# Substitutions in a minibinder against an OmpA-like domain

The target is an OmpA-like domain-containing protein from Gammaproteobacteria.

Target sequence: MGSRDSGKHARNAALGCGAIGASVGAYMDTQENELRKQLMGTGIQVKREGDNIRLIMPSKITFDTAQSNLQASFIKVLNSIVLVLNHYPDTALNIVGHTDSIGSDESNITLSYQRANAVAQYLMGQKVSATRITAQGAGEKFPIASNDSDAGRSLNRRVELSISPLPVL

Starting binder sequence: MKFLKELKKFLESKGVKMLSDNKVEVNGKTKKTPNLDPNDIDEEGFMDMIEKIIPVSQMTEEDKKKALEIFKKYR

Predicted starting complex, target first:
Amino acid sequence: MGSRDSGKHARNAALGCGAIGASVGAYMDTQENELRKQLMGTGIQVKREGDNIRLIMPSKITFDTAQSNLQASFIKVLNSIVLVLNHYPDTALNIVGHTDSIGSDESNITLSYQRANAVAQYLMGQKVSATRITAQGAGEKFPIASNDSDAGRSLNRRVELSISPLPVL
Amino acid sequence: MKFLKELKKFLESKGVKMLSDNKVEVNGKTKKTPNLDPNDIDEEGFMDMIEKIIPVSQMTEEDKKKALEIFKKYR
Repeated sequence: MGSRDSGKHARNAALGCGAIGASVGAYMDTQENELRKQLMGTGIQVKREGDNIRLIMPSKITFDTAQSNLQASFIKVLNSIVLVLNHYPDTALNIVGHTDSIGSDESNITLSYQRANAVAQYLMGQKVSATRITAQGAGEKFPIASNDSDAGRSLNRRVELSISPLPVL
Repeated sequence: MKFLKELKKFLESKGVKMLSDNKVEVNGKTKKTPNLDPNDIDEEGFMDMIEKIIPVSQMTEEDKKKALEIFKKYR
């Protein structure tokens, strides 16, 4: 990506000199297609929401039970994600940890942040620019399924990586 | 009922005080628990609950093994 103070040159990473007419949507379409290909069969859900891509990483395949250390088996999956993120560098990366409702609100916020941070630290160790990355813990505040069943709680225990286009200047 | 009796005994041995069907107290703090049905909860969900209720610093590997033994006995 070029300088933000020149409209012609600020678009060089996303659009380049030869990419006149390419849209943010097309840039994200190509990235989405590659992520779906790389992540097929891994258990990660890929969602497209406007110009944003959201990866849903279930905690049971990402971390050891109730902990924030990354499973060794999940590292290969993260490396596939890193390849795409480094190939499409003109995105902001927002990593949010989520828990189910079990335990206390305080410890769930802490665990969810530690989990988001573990993913963030791995990405940075693989040369994803820290300026792209934000890590947050949401605790139990935003369930995607019922906390009244084991299956619903399992779906709520997750980390979401939101991939958004950077502003083009 | 045998599952719940044995589980409660284990939790009490680790300092967990039963307050109600969906709440316990540990180290002066109230924590939410699920309704425990061994047929509804899988091993990952059970251990996740146990490790959230008993603080990681107070949970030994022997404790994890014991909790898992209780779970498997009633599957």

All structures and binding changes described here are computational predictions, not experimental observations.

## The binder's third strand, second helix and connecting loop

The first step pairs P34F in the loop with E44R in helix 2, and is predicted to bind far worse than the start. Originally, P34 rests against the target's I102 and R153, while E44 lies against its K60 and forms a salt bridge with its R157. The variant cannot be placed reliably. An arginine facing two basic residues is probably repelled, though losing the rigid proline may also hurt.

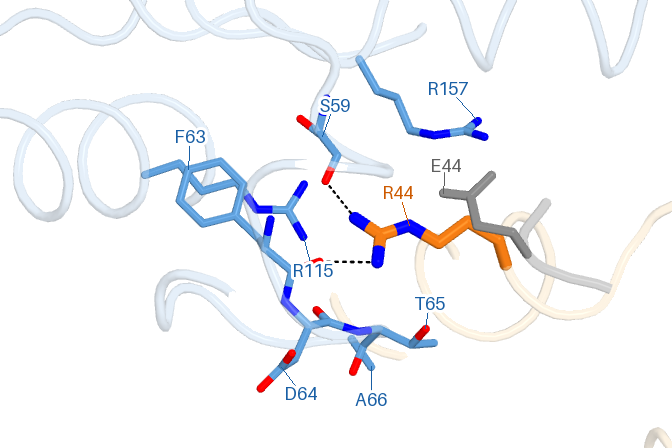
E44R near target residues T65, R115 and R157, with the old side chain in gray, the new one in orange and the target's residues in blue. Dashes in these pictures mark polar contacts in a single prediction; a bond that most other predictions lack is treated as absent in the text.

K31Y in strand 3 with G45V in helix 2 comes out far behind the start. K31 lies against the target's G103, and G45 just grazes its D150 and R157. Either a ring at 31 or a branched side chain at 45 could crowd the interface, but no dependable model of the complex emerges to settle it.

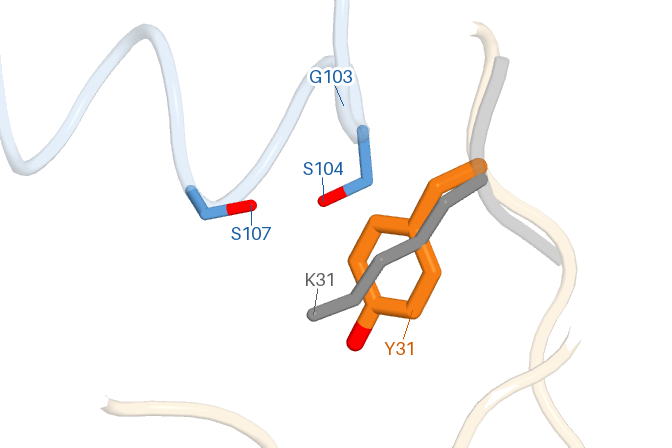
K31Y overlaid on the earlier design's pose, with target residues G103, S104 and S107.

D40E in the loop with E51Q in helix 2 leaves predicted binding about the same, so the start remains the best design so far. The longer acid at 40 still skims the target's D150, though no longer its S149. Q51 meets the target's A66 as the glutamate does, which suggests that the charge at 51 contributes little.

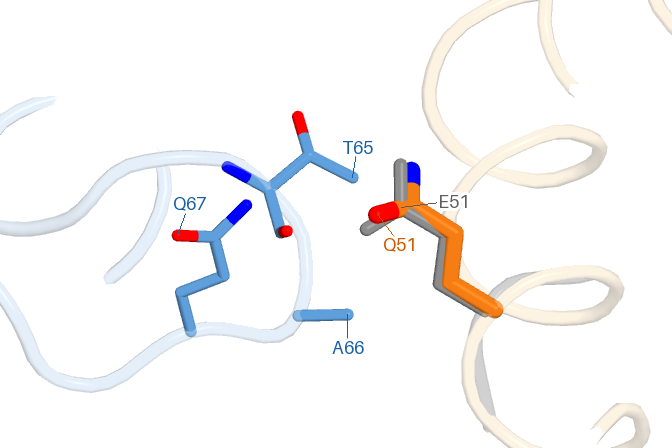
E51Q beside target residues T65, A66 and Q67.

Two neighboring substitutions in strand 3, K31L and K32H, are strongly disfavored by the calculation. In the start, K32 makes a backbone-to-backbone hydrogen bond with the target's G103 and salt bridges with its D105 and E140. The variant finds no convincing position. Histidine, shorter and mostly neutral, would be a poor partner for those acids, although the leucine may share the blame.

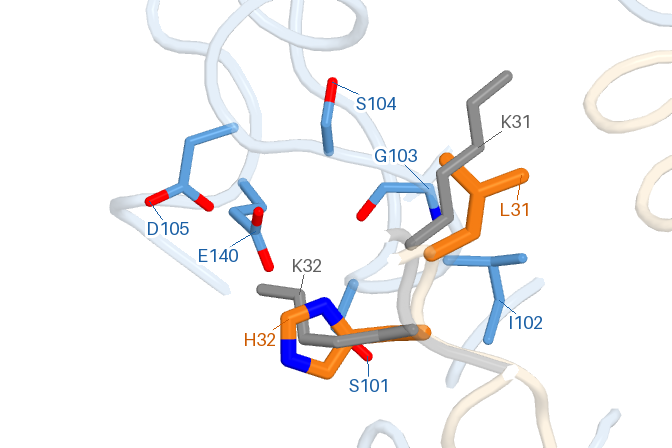
K31L and K32H with the target's S101 to D105 and E140.

M49F and K52L, both in helix 2, are predicted to impair binding severely. M49 and K52 both lean on the target's I102, and K52 also pairs with its D100. Leucine cannot keep that salt bridge, and a stiff ring may not fit where a flexible methionine does. Both ideas are inferences, since the variant's placement is uncertain.

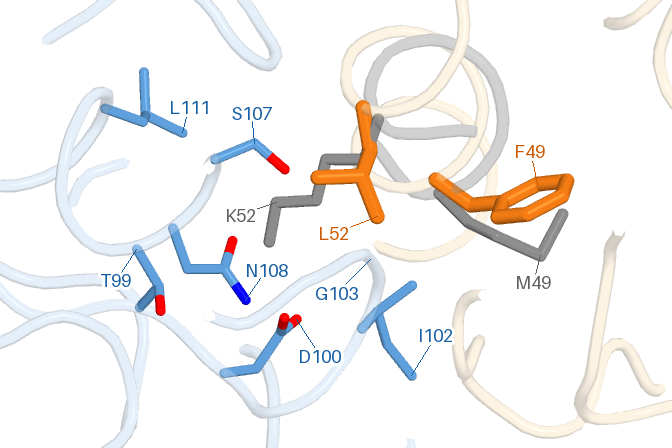
M49F and K52L superimposed on the earlier design's pose, near target residues D100, I102, N108 and L111.

The next step, D40G in the loop with M47I in helix 2, is far inferior to the start by the score. D40 only brushes the target's S149 and D150, and M47 its T65, so the contacts do not explain why the variant lacks a well-defined binding mode. Perhaps glycine loosens the loop, or the beta-branched isoleucine disturbs the helix.

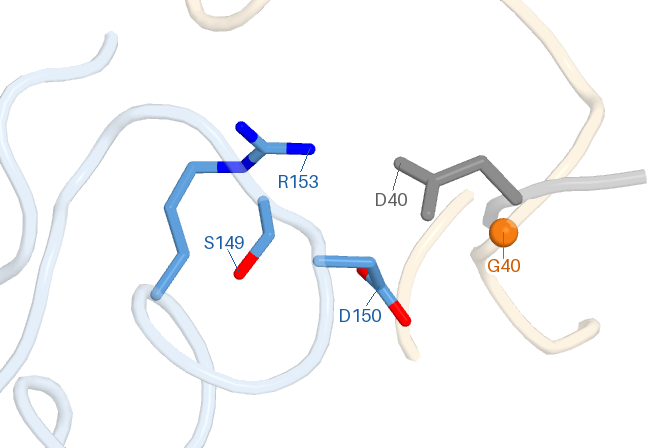
D40G laid onto the earlier design's pose, with target residues S149, D150 and R153.

## Around the target's D105, E140 and A66

K32L in strand 3 with M47L in helix 2 is predicted to bind far worse than the start. No trustworthy arrangement of the two chains results. Leucine at 32 has no charge to offer the target's D105 and E140, which seems the likelier cost, though the change at 47, near the target's T65, cannot be excluded.

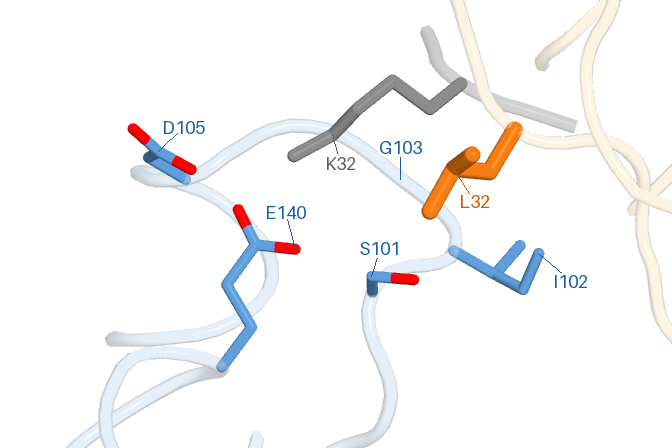
K32L with target residues G103, D105 and E140.

K32R in strand 3 with E51F in helix 2 comes out ahead in the prediction and becomes the best design so far. R32 keeps the lysine's backbone bond and salt bridges, adds a hydrogen bond to the backbone of the target's S101, and lies along its S104. F51 covers the target's T65 as well as A66, whose methyl groups plausibly suit a nonpolar ring.

Elsewhere, the binder's D42 gains a salt bridge with the target's K60, while the binder's M49 loses contact with the target's I102. This step alone cannot divide the credit between the substitutions.

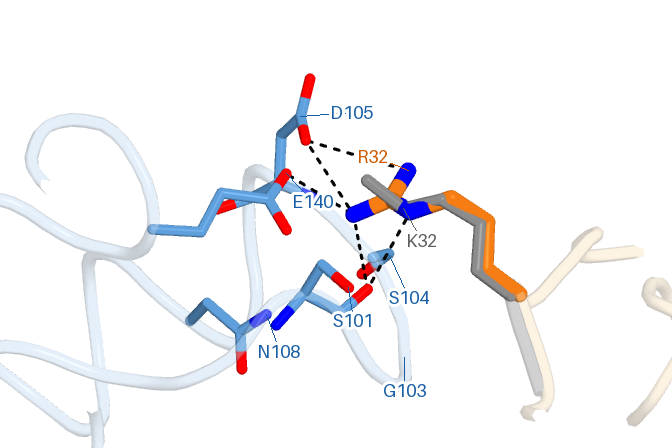
K32R among target residues S101, G103, S104, D105 and E140.

On this new background, E44D and F51S in helix 2 are predicted to bind worse, and neither is kept. D44 still pairs with the target's R157 but no longer rests on its K60, and the small, polar S51 hardly reaches its T65 and A66. The binder's loop also loses the salt bridge from D42 to target K60 and a hydrogen bond from D40 to the backbone of target D150. Shortening both side chains appears to give up useful packing.

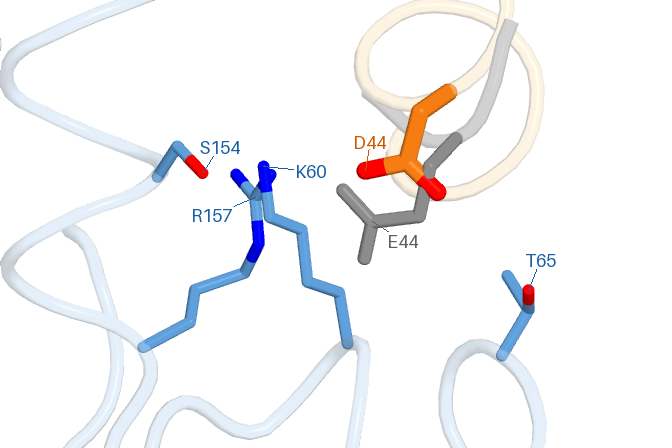
E44D with target residues K60, T65, S154 and R157.

## Around the target's D150, D100 and I102

D42Q in the loop with K52R in helix 2 is predicted to bind far better, and both join R32 and F51 in the best design so far. Q42 gives up the salt bridge with the target's K60, but keeps its backbone hydrogen bond to the target's D150 and now packs against that residue. Removing a negative charge so near D150 probably relieves repulsion.

R52 retains the lysine's contacts with the target's D100 and I102. It adds hydrogen bonds to the target's N108 and I102 backbone, and reaches its A66 and L111, as befits a longer side chain with a broad, hydrogen-bonding tip. The binder's M49 also returns to I102, and its D40 settles against D150. Either substitution could account for much of the gain.

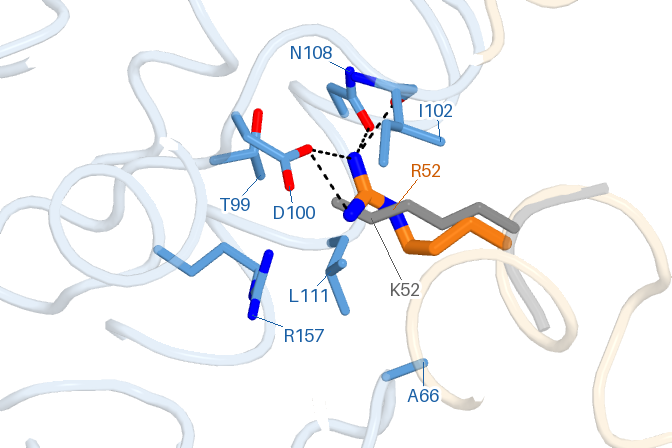
K52R among target residues A66, D100, I102, N108 and L111.

The adjacent loop substitutions D40N and I41P fall far behind that design in the prediction. Before the change, D40 sits against the target's S149 and D150 and hydrogen-bonds to the D150 backbone, while I41 also presses on D150. Afterward the binder has no reliable position. Proline may force a different loop shape, though the lost charge at 40 could matter too.

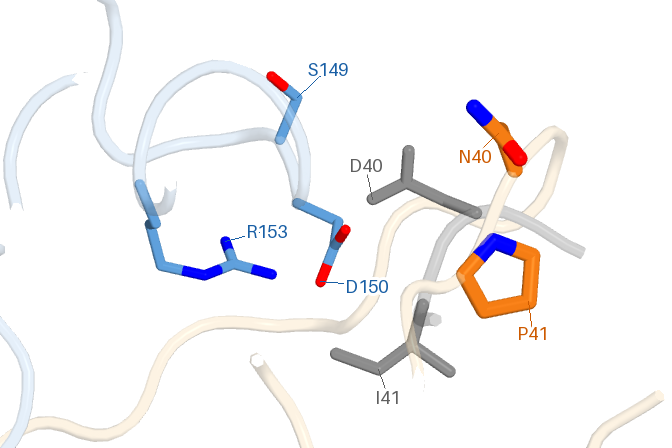
D40N and I41P overlaid on the earlier design's pose, with target residues S149, D150 and R153.

P34Y in the loop with F51L in helix 2 is disfavored by the calculation. Each keeps the same target partners, I102 and R153 for Y34, and T65 and A66 for L51, while the binder's R32 slips off the target's S104. The contacts explain little here. The cost may lie in a floppier loop or in leucine's smaller surface.

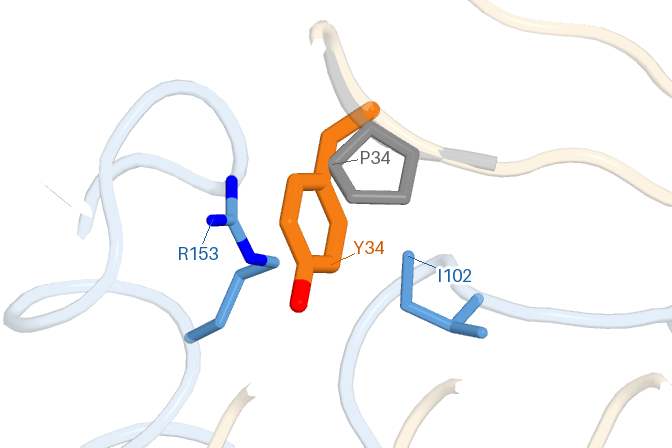
P34Y beside target residues I102 and R153.

D48N with R52K, both in helix 2, is predicted to impair binding greatly. N48 replaces a close approach between like charges with a hydrogen bond to the target's D100, but forfeits the salt bridge with its R157. K52 keeps the polar contacts with the target's D100, I102 and N108, yet no longer reaches its A66 or L111. The lost ion pair and packing together seem to outweigh the new bond.

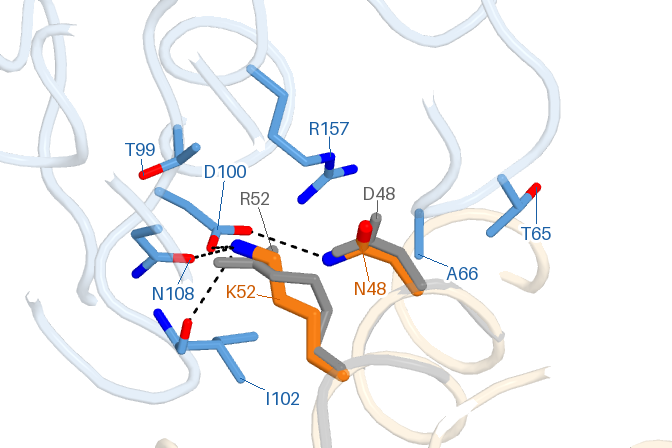
D48N and R52K with target residues A66, D100, I102, N108 and R157.

## Binder position 32 and the target's S101 to D105 segment

Returning both arginines to lysine, with R32K and R52K, is inferior by the score to the best design so far. Their salt bridges survive, but K32 loses the target's S101 and S104, and K52 keeps only its pairing with the target's D100 and its packing on I102. A new hydrogen bond from the binder's D48 to the backbone of target A66 does not make up the difference. At one position at least, positive charge alone apparently falls short.

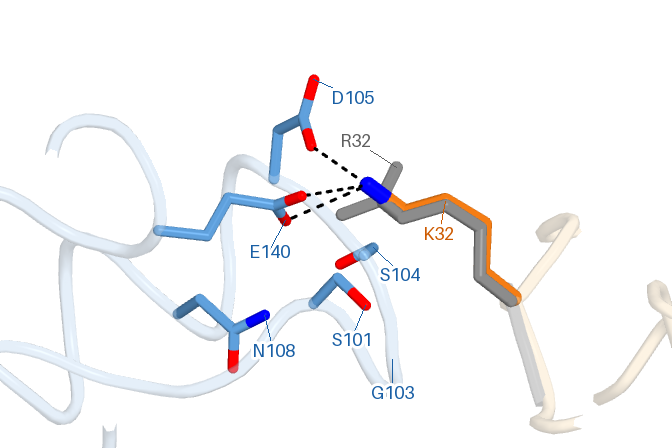
R32K with target residues S101, G103, S104, D105 and E140.

R32I in strand 3 with E44A in helix 2 is predicted to bind far worse. The pair removes the charges that engage the target's D105 and E140 on one side and its R157 on the other. The complex can no longer be modelled with confidence, as might be expected when two separate anchors go at once.

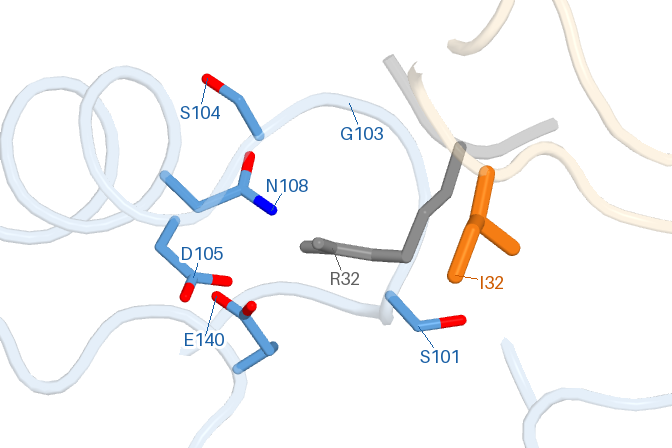
R32I superimposed on the earlier design's pose, near target residues S101, G103, D105 and E140.

R32Y in strand 3 with G45S in helix 2 is heavily disfavored by the calculation. Tyrosine cannot replace the salt bridges to the target's D105 and E140, and even serine may be too large beside its D150 and R157. The variant's docking is uncertain, and the two effects cannot be separated.

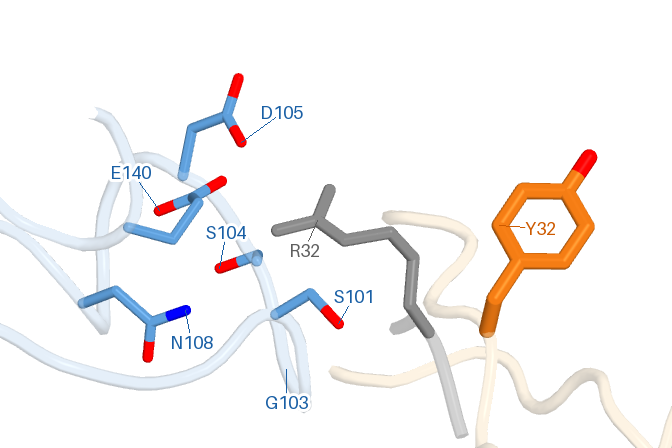
R32Y laid onto the earlier design's pose, near target residues G103, S104, D105 and E140.

R32K with L68K, in helix 3, comes out about level in the prediction and is not carried forward. K68 has no lasting contact with the target. K32 loses the target's S101 and S104 but holds the salt bridges and gains a further hydrogen bond to its G103 backbone, while the binder's D48 again bonds to the backbone of target A66. Unless K68 compensates indirectly, lysine serves about as well as arginine at 32, which points to position 52 as the cost of the earlier double return to lysine.

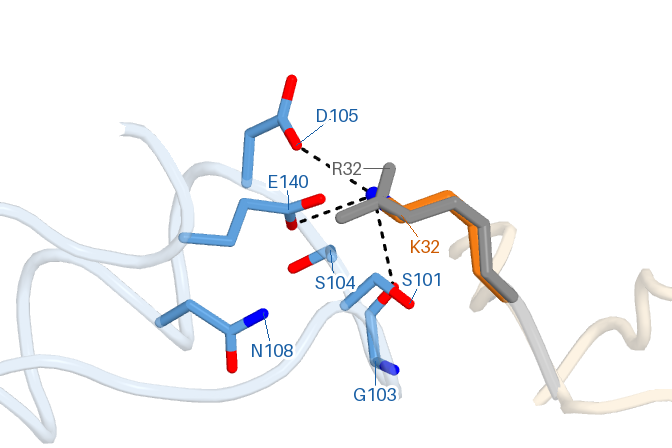
R32K among target residues S101, G103, D105, N108 and E140.

## The interface as a whole

The best design overall carries K32R, D42Q, E51F and K52R. It is predicted to bind far better than the start, with a confidently modelled interface.

Final binder sequence: MKFLKELKKFLESKGVKMLSDNKVEVNGKTKRTPNLDPNDIQEEGFMDMIFRIIPVSQMTEEDKKKALEIFKKYR

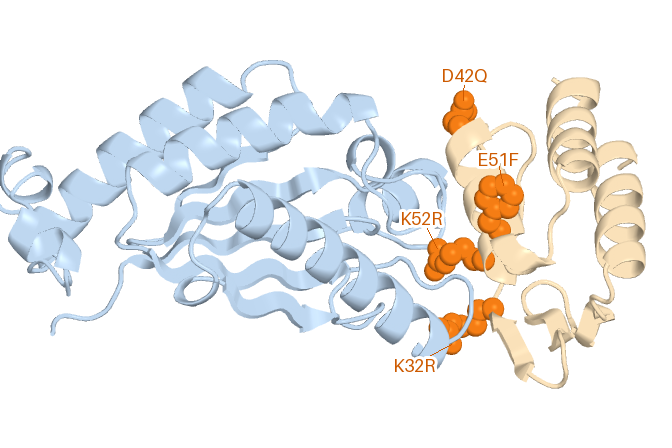
The final complex, with the target in pale blue, the binder in pale orange and side chains that differ from the start as orange spheres.

The predictions favor a binder that holds the target's D100 to D105 segment with two basic side chains. At binder position 32, arginine or lysine pairs with the target's D105 and E140 while the backbone bonds to its G103. At 52, arginine appears preferable, combining a salt bridge to the target's D100 with hydrogen bonds and wider packing. The binder's acidic E44 and D48 complement the target's R157, and its P34 and M49 rest on the target's I102. The favored designs also bring phenylalanine at 51 over the target's T65 and A66, and the best adds a neutral glutamine at 42 beside its D150.

The calculation disfavors variants with an uncharged residue at binder position 32 or 52, no acid at 44 or 48, a smaller side chain in place of F51, or a larger one in place of G45. It likewise disfavors those that replace P34 or put glycine at 40 or proline at 41. Because every substitution comes with a partner, these preferences for single positions remain inferences.